# Variants of a minibinder against a BrnT family toxin

## The starting interface

The starting design was an 85-residue minibinder directed at a BrnT family toxin from Gammaproteobacteria. All structures and binding effects were model predictions, and experiments might show something different.

Target sequence: MQYNYEWDRLKAKLNLSKHGVDFKEACKVFDDPMAITLFDDEESTPEEDRWVTIGQAQGHYYLVVAHTFRNPTEDAVTIRLISARPATKHEIRQYEQG

Starting design: SGEERIIQLAKELLFELPQKIAAFYREARESDEPKLVELPLPDGGTLTIELDRAKSSERLNGAEVIAFRIIRRIIREELEELRRQ

A model of the two together, with the target as the first chain:
């Protein structure tokens, strides 16, 4: 499965300012084979499912990334990043249980 | 490499399980009845989870988290096996 990434440029700048997280670095959580993806029922609409992924970026630090999946094929999917922030201690514990 | 194959498999499962969950929420938006969702696993087993829309208002859906924990355990075991070789 090939992952492609996209995001809104203004949102990426705001996210870096607010959370200190670069969206290009945040994409690396999707290379974490131990990542957890949860359905965000509160932010989802009938037209667009939204997800939260908890994972490690290159094994350095834990991120929580809000995103969608777009244009899936048998071999590829596009992940659209909405926001990315450092994980809390509680979220890290959820990731590490297993 | 075997490690790269496991990472690619994890990407497929990371996408496949969310798609099954999304299909449940789309199908069940007019109903509160729980539904069993089955996912074939790389070890030849089957993961069965119960999705319950009435409980989906919780921040962390317990069944989804449990499903990801089981998948992660299998992947961890495969990676550890490769390390021993």
């Amino acid at each position: 499965m090939q992952y492609n990434y996209e995001w809104d440029r203004l949102k990426a700048k705001l996210n870096l300012s607010k959370h200190g997280v670069d969206f290009k670095e945040a994409c690396k959580v999707f290379d974490d084979p131990m990542a957890i993806t949860l359905f965000d029922d509160e932010e989802s609409t009938p037209e667009e499912d939204r997800w939260v992924t908890i994972g490690q970026a290159q094994g350095h630090y834990y991120l929580v990334v809000a995103h969608t999946f777009r244009n899936p094929t048998e071999d590829a999917v596009t992940i659209r990043l909405i926001s990315a922030r450092p994980a809390t201690k509680h979220e890290i514990r959820q990731y590490e249980q297993g | 490499s075997g490690e790269e194959r496991i990472i690619q498999l994890a990407k497929e499962l990371l996408f496949e399980l969310p798609q099954k969950i999304a299909a449940f929420y789309r199908e069940a938006r007019e109903s509160d009845e729980p539904k069993l969702v089955e996912l074939p696993l790389p070890d030849g087993g089957t993961l069965t989870i119960e999705l319950d829309r009435a409980k989906s208002s919780e921040r962390l859906n317990g069944a989804e988290v449990i499903a990801f924990r089981i998948i992660r355990r299998i992947i961890r075991e495969e990676l550890e096996e490769l390390r021993r070789q």

The binder met the target mainly through two helices. On helix 1, Lys11 engaged target Tyr3 and Asp31, Phe15 lay among target Met1, Phe69, Pro72 and Val77, and Pro18, Ile21 and Ala22 gathered around target Trp51. Helix 2 ran along target Met34 to Phe39 and reached the target's C-terminal helix. Each variant was built from and compared with the current lead, initially this design.

## Helix 1 and the target's aromatic residues

A22G with S56A scored below the starting design. Binder Ala22 had rested against target Trp51, while Ser56, in a binder loop, had no stable partner. Glycine removes a methyl group and tends to loosen helices, but the variant could not be placed reliably, leaving the cause uncertain.

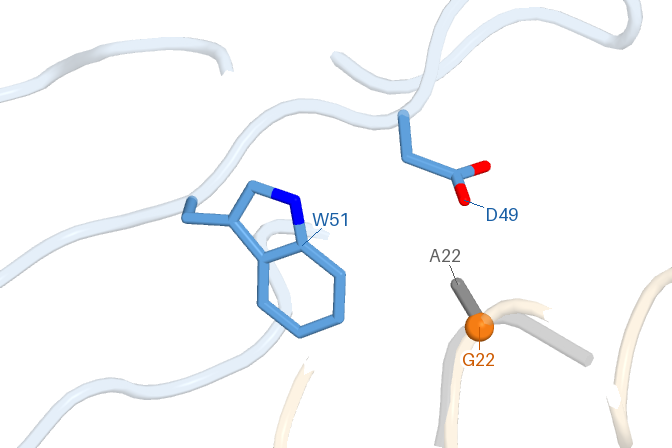
A22G is shown near target Asp49 and Trp51, with the old side chain in gray, the new residue in orange and target residues in blue. Dashes in these pictures mark polar contacts in a single prediction; some don't hold up in repeat predictions, and the text doesn't count them.

L14Y, F15M and R76Q together were predicted to impair binding severely. In the current lead, Leu14 had skimmed the target, Phe15 had occupied a hydrophobic patch, and Arg76 on helix 2 had leaned on target Met34. No dependable complex emerged, though crowding by tyrosine and loss of the Phe15 ring were plausible causes.

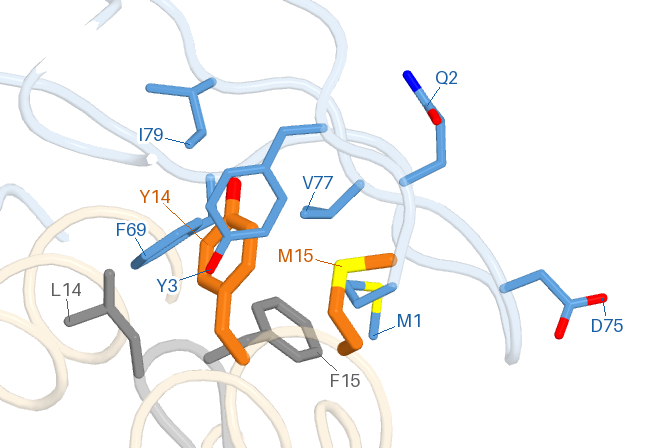
F15M and L14Y are overlaid on the earlier design's pose beside target Met1, Tyr3, Phe69 and Val77.

The design carrying K11W, I21W and A22Y was far less likely to bind, by the model. Tryptophan could not reproduce the salt bridge from binder Lys11 to target Asp31, and two large rings may not have fitted where binder Ile21 and Ala22 had met target Trp51. The binding geometry remained unresolved.

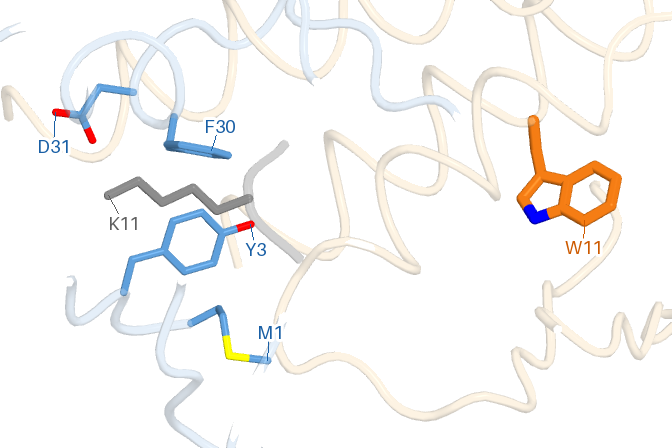
K11W is superimposed on the earlier design's pose near target Met1, Tyr3, Phe30 and Asp31.

Combining F15L, Q19I and R59K was predicted to diminish binding sharply. Of the three binder residues, only Phe15 had made steady contact, whereas Gln19 on helix 1 and Arg59 in the loop had not. The model settled on no clear arrangement, but leucine may have been too small to span the patch around target Phe69.

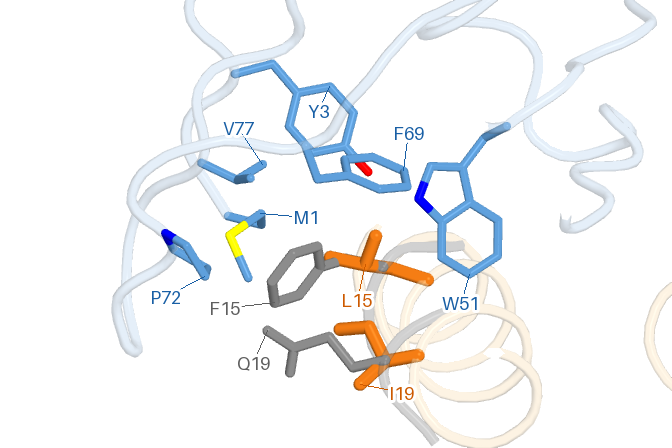
F15L and Q19I are shown with target Met1, Trp51, Phe69, Pro72 and Val77.

## Helix 2 and the charged side chains

V65L with R76M scored far below the current lead. These helix 2 positions had contacted target Leu38 and Met34, respectively. Both replacements were hydrophobic, like their partners, and without a trustworthy pose the contacts did not explain the drop.

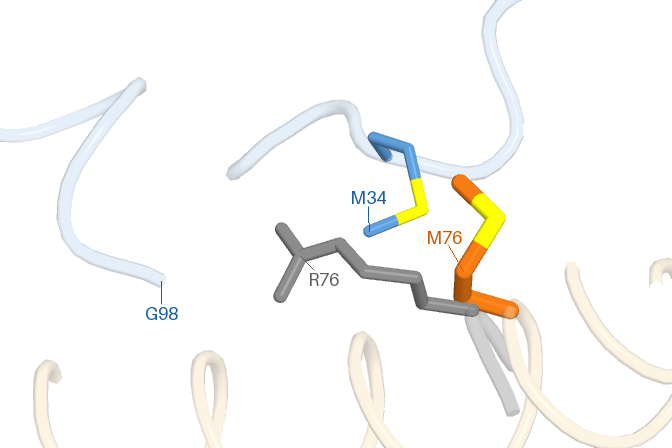
R76M is shown beside target Met34 and Gly98.

K11E and R29D were predicted to impair binding greatly. Binder Lys11 had paired with target Asp31, while Arg29, in a loop, had only grazed target Pro46. The variant's position was uncertain, but turning an attraction to Asp31 into a repulsion offered a likely explanation.

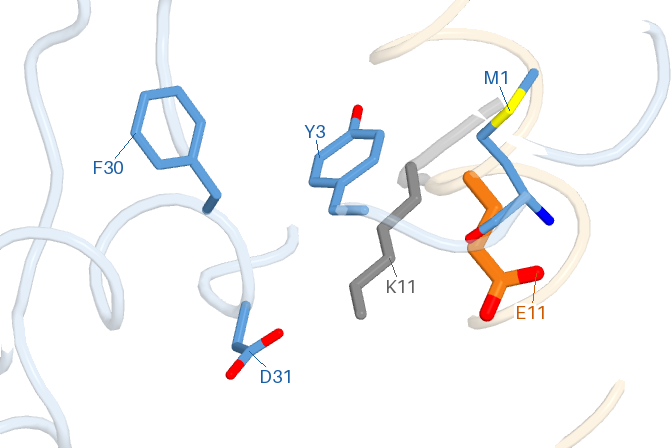
K11E is laid over the earlier design's pose with target Tyr3, Phe30 and Asp31.

With K11S, Q19L and R72F, the model found binding much less likely. Arg72 on helix 2 had lain against target Met34 and Ile36 and hydrogen-bonded to the backbone of target Tyr95; binder Gln19 had no regular partner. Phenylalanine's side chain cannot donate that bond, nor can serine replace the Lys11 salt bridge. Either loss may have mattered, although no reliable structure supported this.

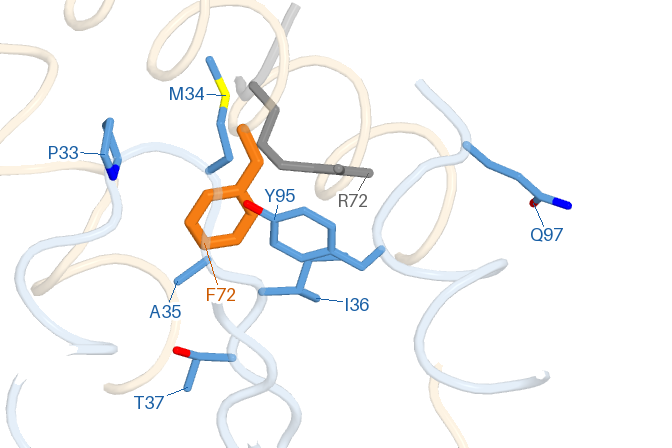
R72F is overlaid on the earlier design's pose among target Met34, Ile36, Tyr95 and Gln97.

## The helical faces near target Trp51 and Pro33

L14T, P18A and S56A together were predicted to boost binding greatly. Binder Thr14 brushed target Tyr3 and Thr37, a smaller footprint than that of Leu14, and Ala18 retained proline's contacts with target Trp51 and Phe69. Binder Ala56 lightly met target Asp41, and Arg29 settled against target Pro46. Removing a proline may have regularized helix 1, but no mutation was tested alone. All three were carried forward in the new lead.

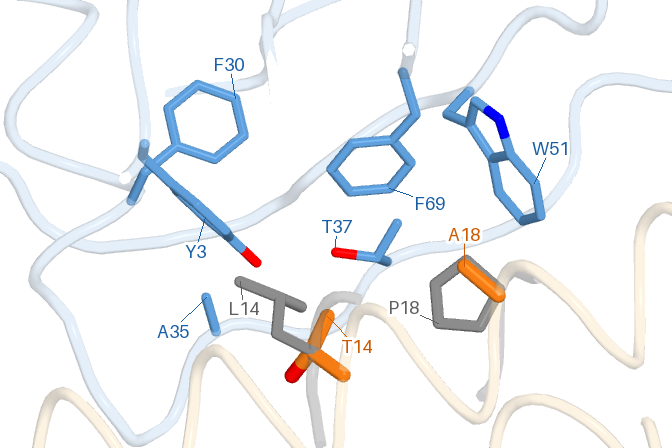
P18A and L14T are shown with target Tyr3, Thr37, Trp51 and Phe69.

R26A with I75A scored below this new lead. Position 26 on helix 1 lost its salt bridge to target Asp49, and position 75 on helix 2 now scarcely reached target Pro33 and Met34. A new hydrogen bond from binder Arg72 to the backbone of target Gln97 apparently did not compensate.

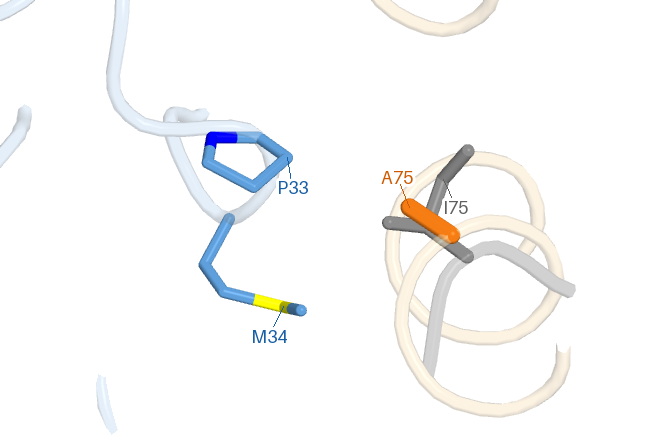
I75A is shown next to target Pro33 and Met34.

## The loop leading into helix 2

A56H, R59W and L60R were predicted to improve binding. Where binder Arg59 had made only glancing contacts, Trp59 lay against target Leu38, Ile54 and Gln94. Binder His56 and Arg60 had no steady partners, so the Leu60 contact with target Gln94 disappeared, as did that of Ala18 with target Phe69. The broad indole ring may have buried enough nonpolar surface to outweigh these losses. This design became the current lead.

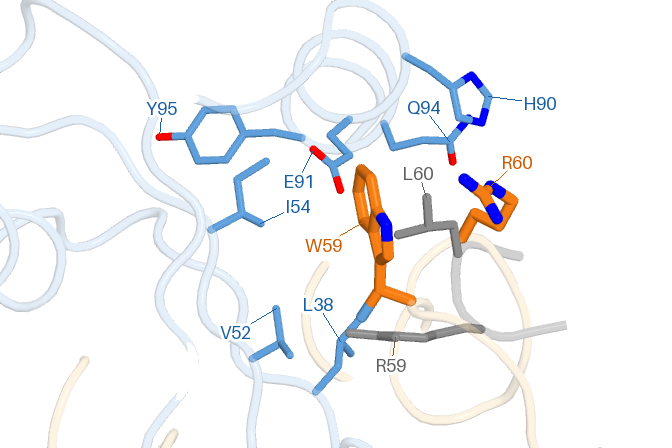
R59W and L60R are shown with target Leu38, Val52, Ile54 and Gln94.

The A10S, R53I and E64K design was less likely to bind, by the model. Ser10 on helix 1 added a hydrogen bond to the backbone of target Pro33, but Lys64 on helix 2 lost glutamate's bond to the backbone of target Phe39. Ile53 also gave up a faint loop contact with target Asp41. Lysine's inability to accept a hydrogen bond through its side chain may have contributed.

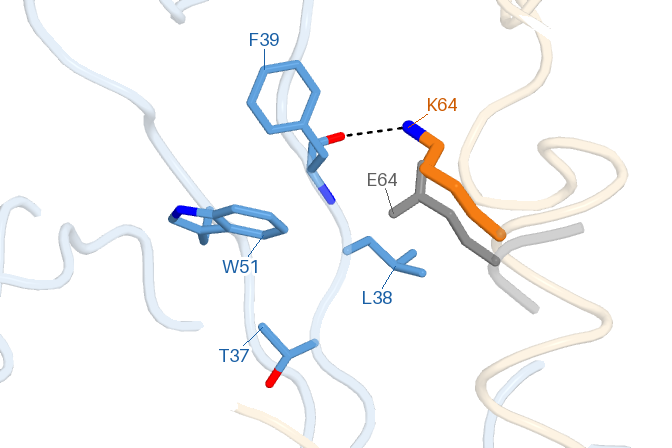
E64K is shown alongside target Thr37, Leu38, Phe39 and Trp51.

S31E with H56A scored above the current lead and replaced it. The restored binder Ala56 nestled against target Asp41, Arg60 gained a backbone hydrogen bond to target Gln94, and Ala18 recovered target Phe69. A small residue at 56 may have let the loop sit closer. Binder loop position 31 had no stable contact before or after, though an indirect effect remained possible.

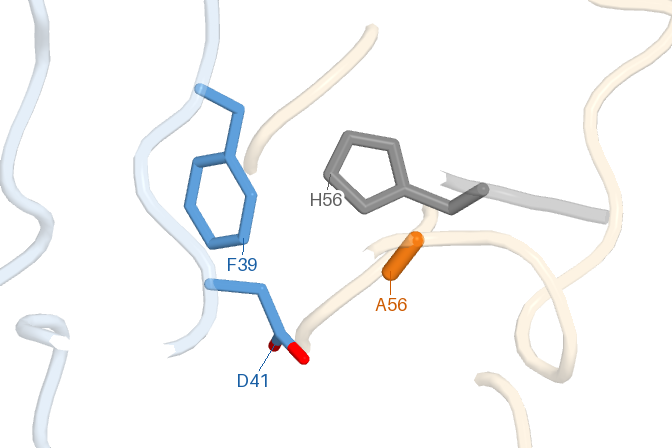
H56A is shown near target Phe39 and Asp41.

W59F, V65A and R76G were predicted to diminish binding substantially. Binder Phe59 still met target Leu38 and added Phe39, but Ala65 and Gly76 hardly reached target Leu38 and Met34, respectively. Other contacts shifted both ways, with binder Arg60 losing its bond to target Gln94. Shrinking three side chains probably thinned the nonpolar interface, and glycine may have destabilized helix 2.

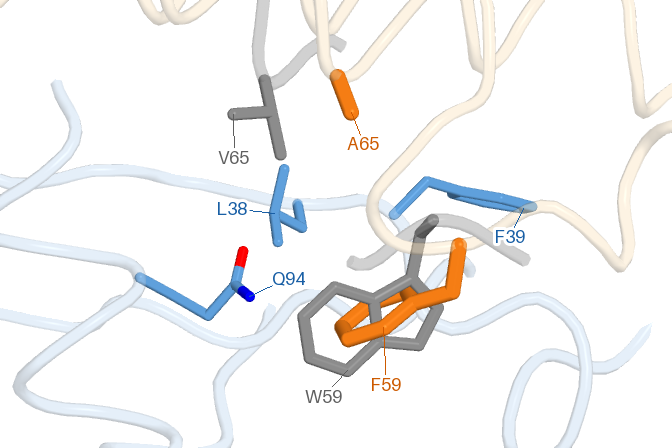
W59F and V65A are shown with target Leu38, Phe39 and Gln94.

A22G with R60L scored about level with the current lead, which was retained. Binder Gly22 kept only a light touch on target Trp51, and Ile21 lost target Phe39. In the loop, Leu60 exchanged the backbone hydrogen bond for packing against target Leu38, Glu91 and Gln94. Gains there may have offset losses on helix 1.

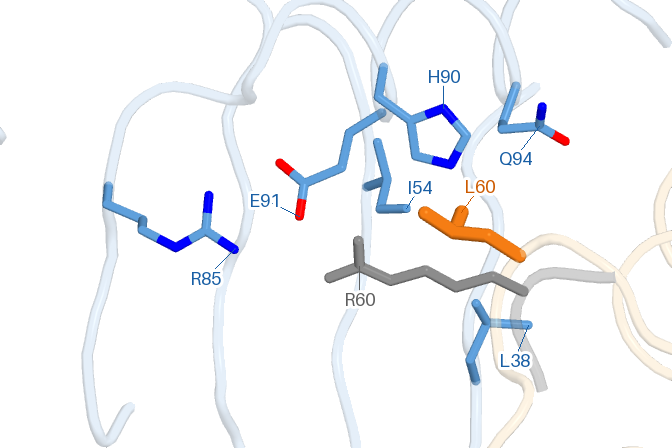
R60L is shown among target Leu38, Ile54, Glu91 and Gln94.

## Salt bridges and backbone hydrogen bonds

K11E paired with F68A was predicted to impair binding. Binder Glu11 preserved the contacts with target Met1 and Tyr3, including the backbone hydrogen bond, but put a negative charge beside target Asp31. On helix 2, Ala68 kept target Ile36 and lost Thr37. Both repulsion and reduced packing could have contributed.

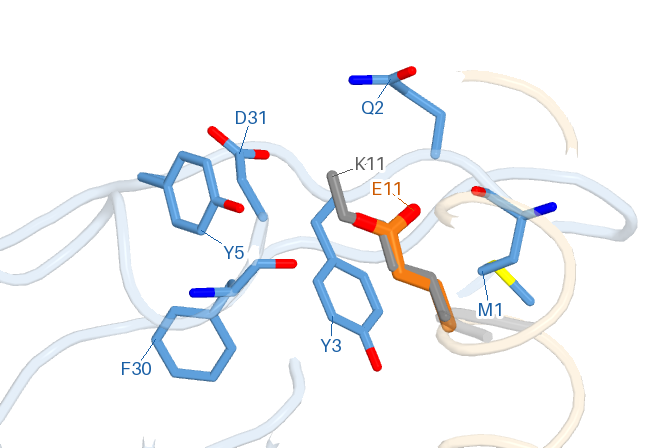
K11E is shown with target Met1, Tyr3, Tyr5 and Asp31.

K11M, A22I and R69N made binding far less likely, by the model. Methionine removed the charge facing target Asp31, isoleucine added bulk beside target Trp51, and asparagine shortened a helix 2 side chain that had reached the backbone of target Gln97 and touched Gly98. Because the variant had no well-defined placement, each explanation remained tentative.

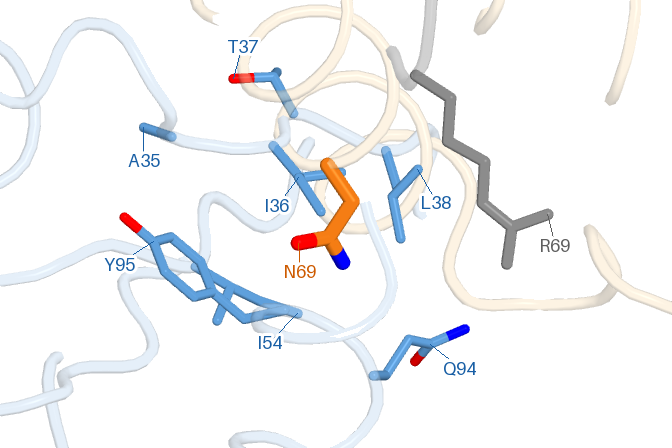
R69N is superimposed on the earlier design's pose near target Ile36, Leu38, Gln94 and Tyr95.

The design with E12F, R53K and E64D scored below the current lead. Phe12 on helix 1 still touched target Met1, and binder Asp64 kept both target Leu38 and the backbone bond to Phe39. In the binder loop, however, Lys53 lost arginine's salt bridge to target Asp41, and Ala56 lost contact with the same residue. Positive charge alone seemed insufficient at position 53.

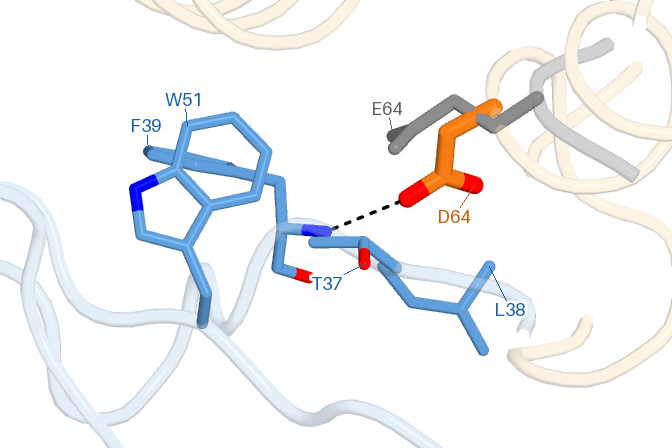
E64D is shown beside target Thr37, Leu38 and Phe39.

Q8V, K11L and R53K were predicted to diminish binding markedly. Position 8 on helix 1 stayed at the fringe of target Met1. Binder Leu11 held target Tyr3 but lost Met1 and the Asp31 salt bridge, while Lys53 again failed to engage target Asp41. The simultaneous loss of both ion pairs was a plausible cause.

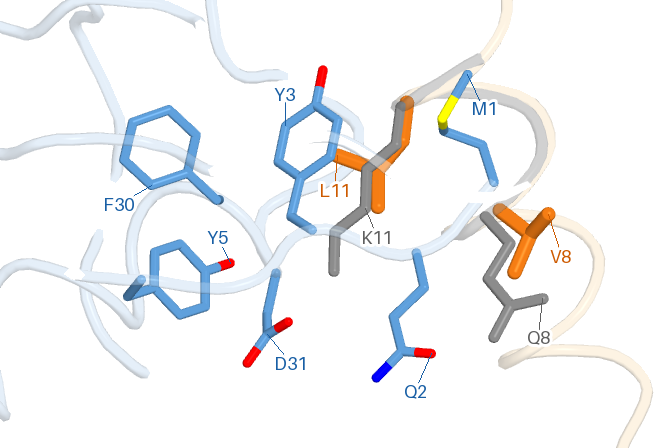
K11L and Q8V are shown with target Met1, Gln2, Tyr3 and Asp31.

## The whole interface

The best design overall carried L14T, P18A, S31E, S56A, R59W and L60R. It scored far above the starting design, and its interface was predicted with confidence.

Final design: SGEERIIQLAKELTFELAQKIAAFYREAREEDEPKLVELPLPDGGTLTIELDRAKASEWRNGAEVIAFRIIRRIIREELEELRRQ

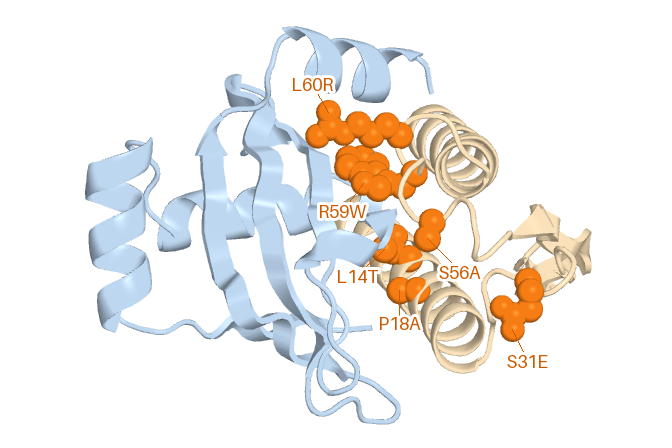
The final complex is shown with the target in pale blue, the binder in pale orange and side chains that differ from the start as orange spheres.

Because mutations came in groups, preferences at single positions were inferences. On helix 1, the predictions favored phenylalanine at 15 for the patch around target Phe69, with compact Thr14 and Ala18 nearby and Ile21 and Ala22 against target Trp51. In the loop, they favored a small residue at 56 and tryptophan at 59 against target Leu38, while position 60 appeared to accept arginine or leucine. On helix 2, they favored Val65, Phe68, Ile75 and the long side chain of Arg76 covering the target from Pro33 to Leu38.

Around this nonpolar surface, the predictions favored binder Lys11, Arg26 and Arg53 opposite target Asp31, Asp49 and Asp41, respectively, along with an acidic residue at 64 and arginines at 69 and 72 to bond with the target backbone. They disfavored designs that removed or reversed these charges, put bulky residues at 22, replaced Phe15 or trimmed the side chains of helix 2 that faced the target.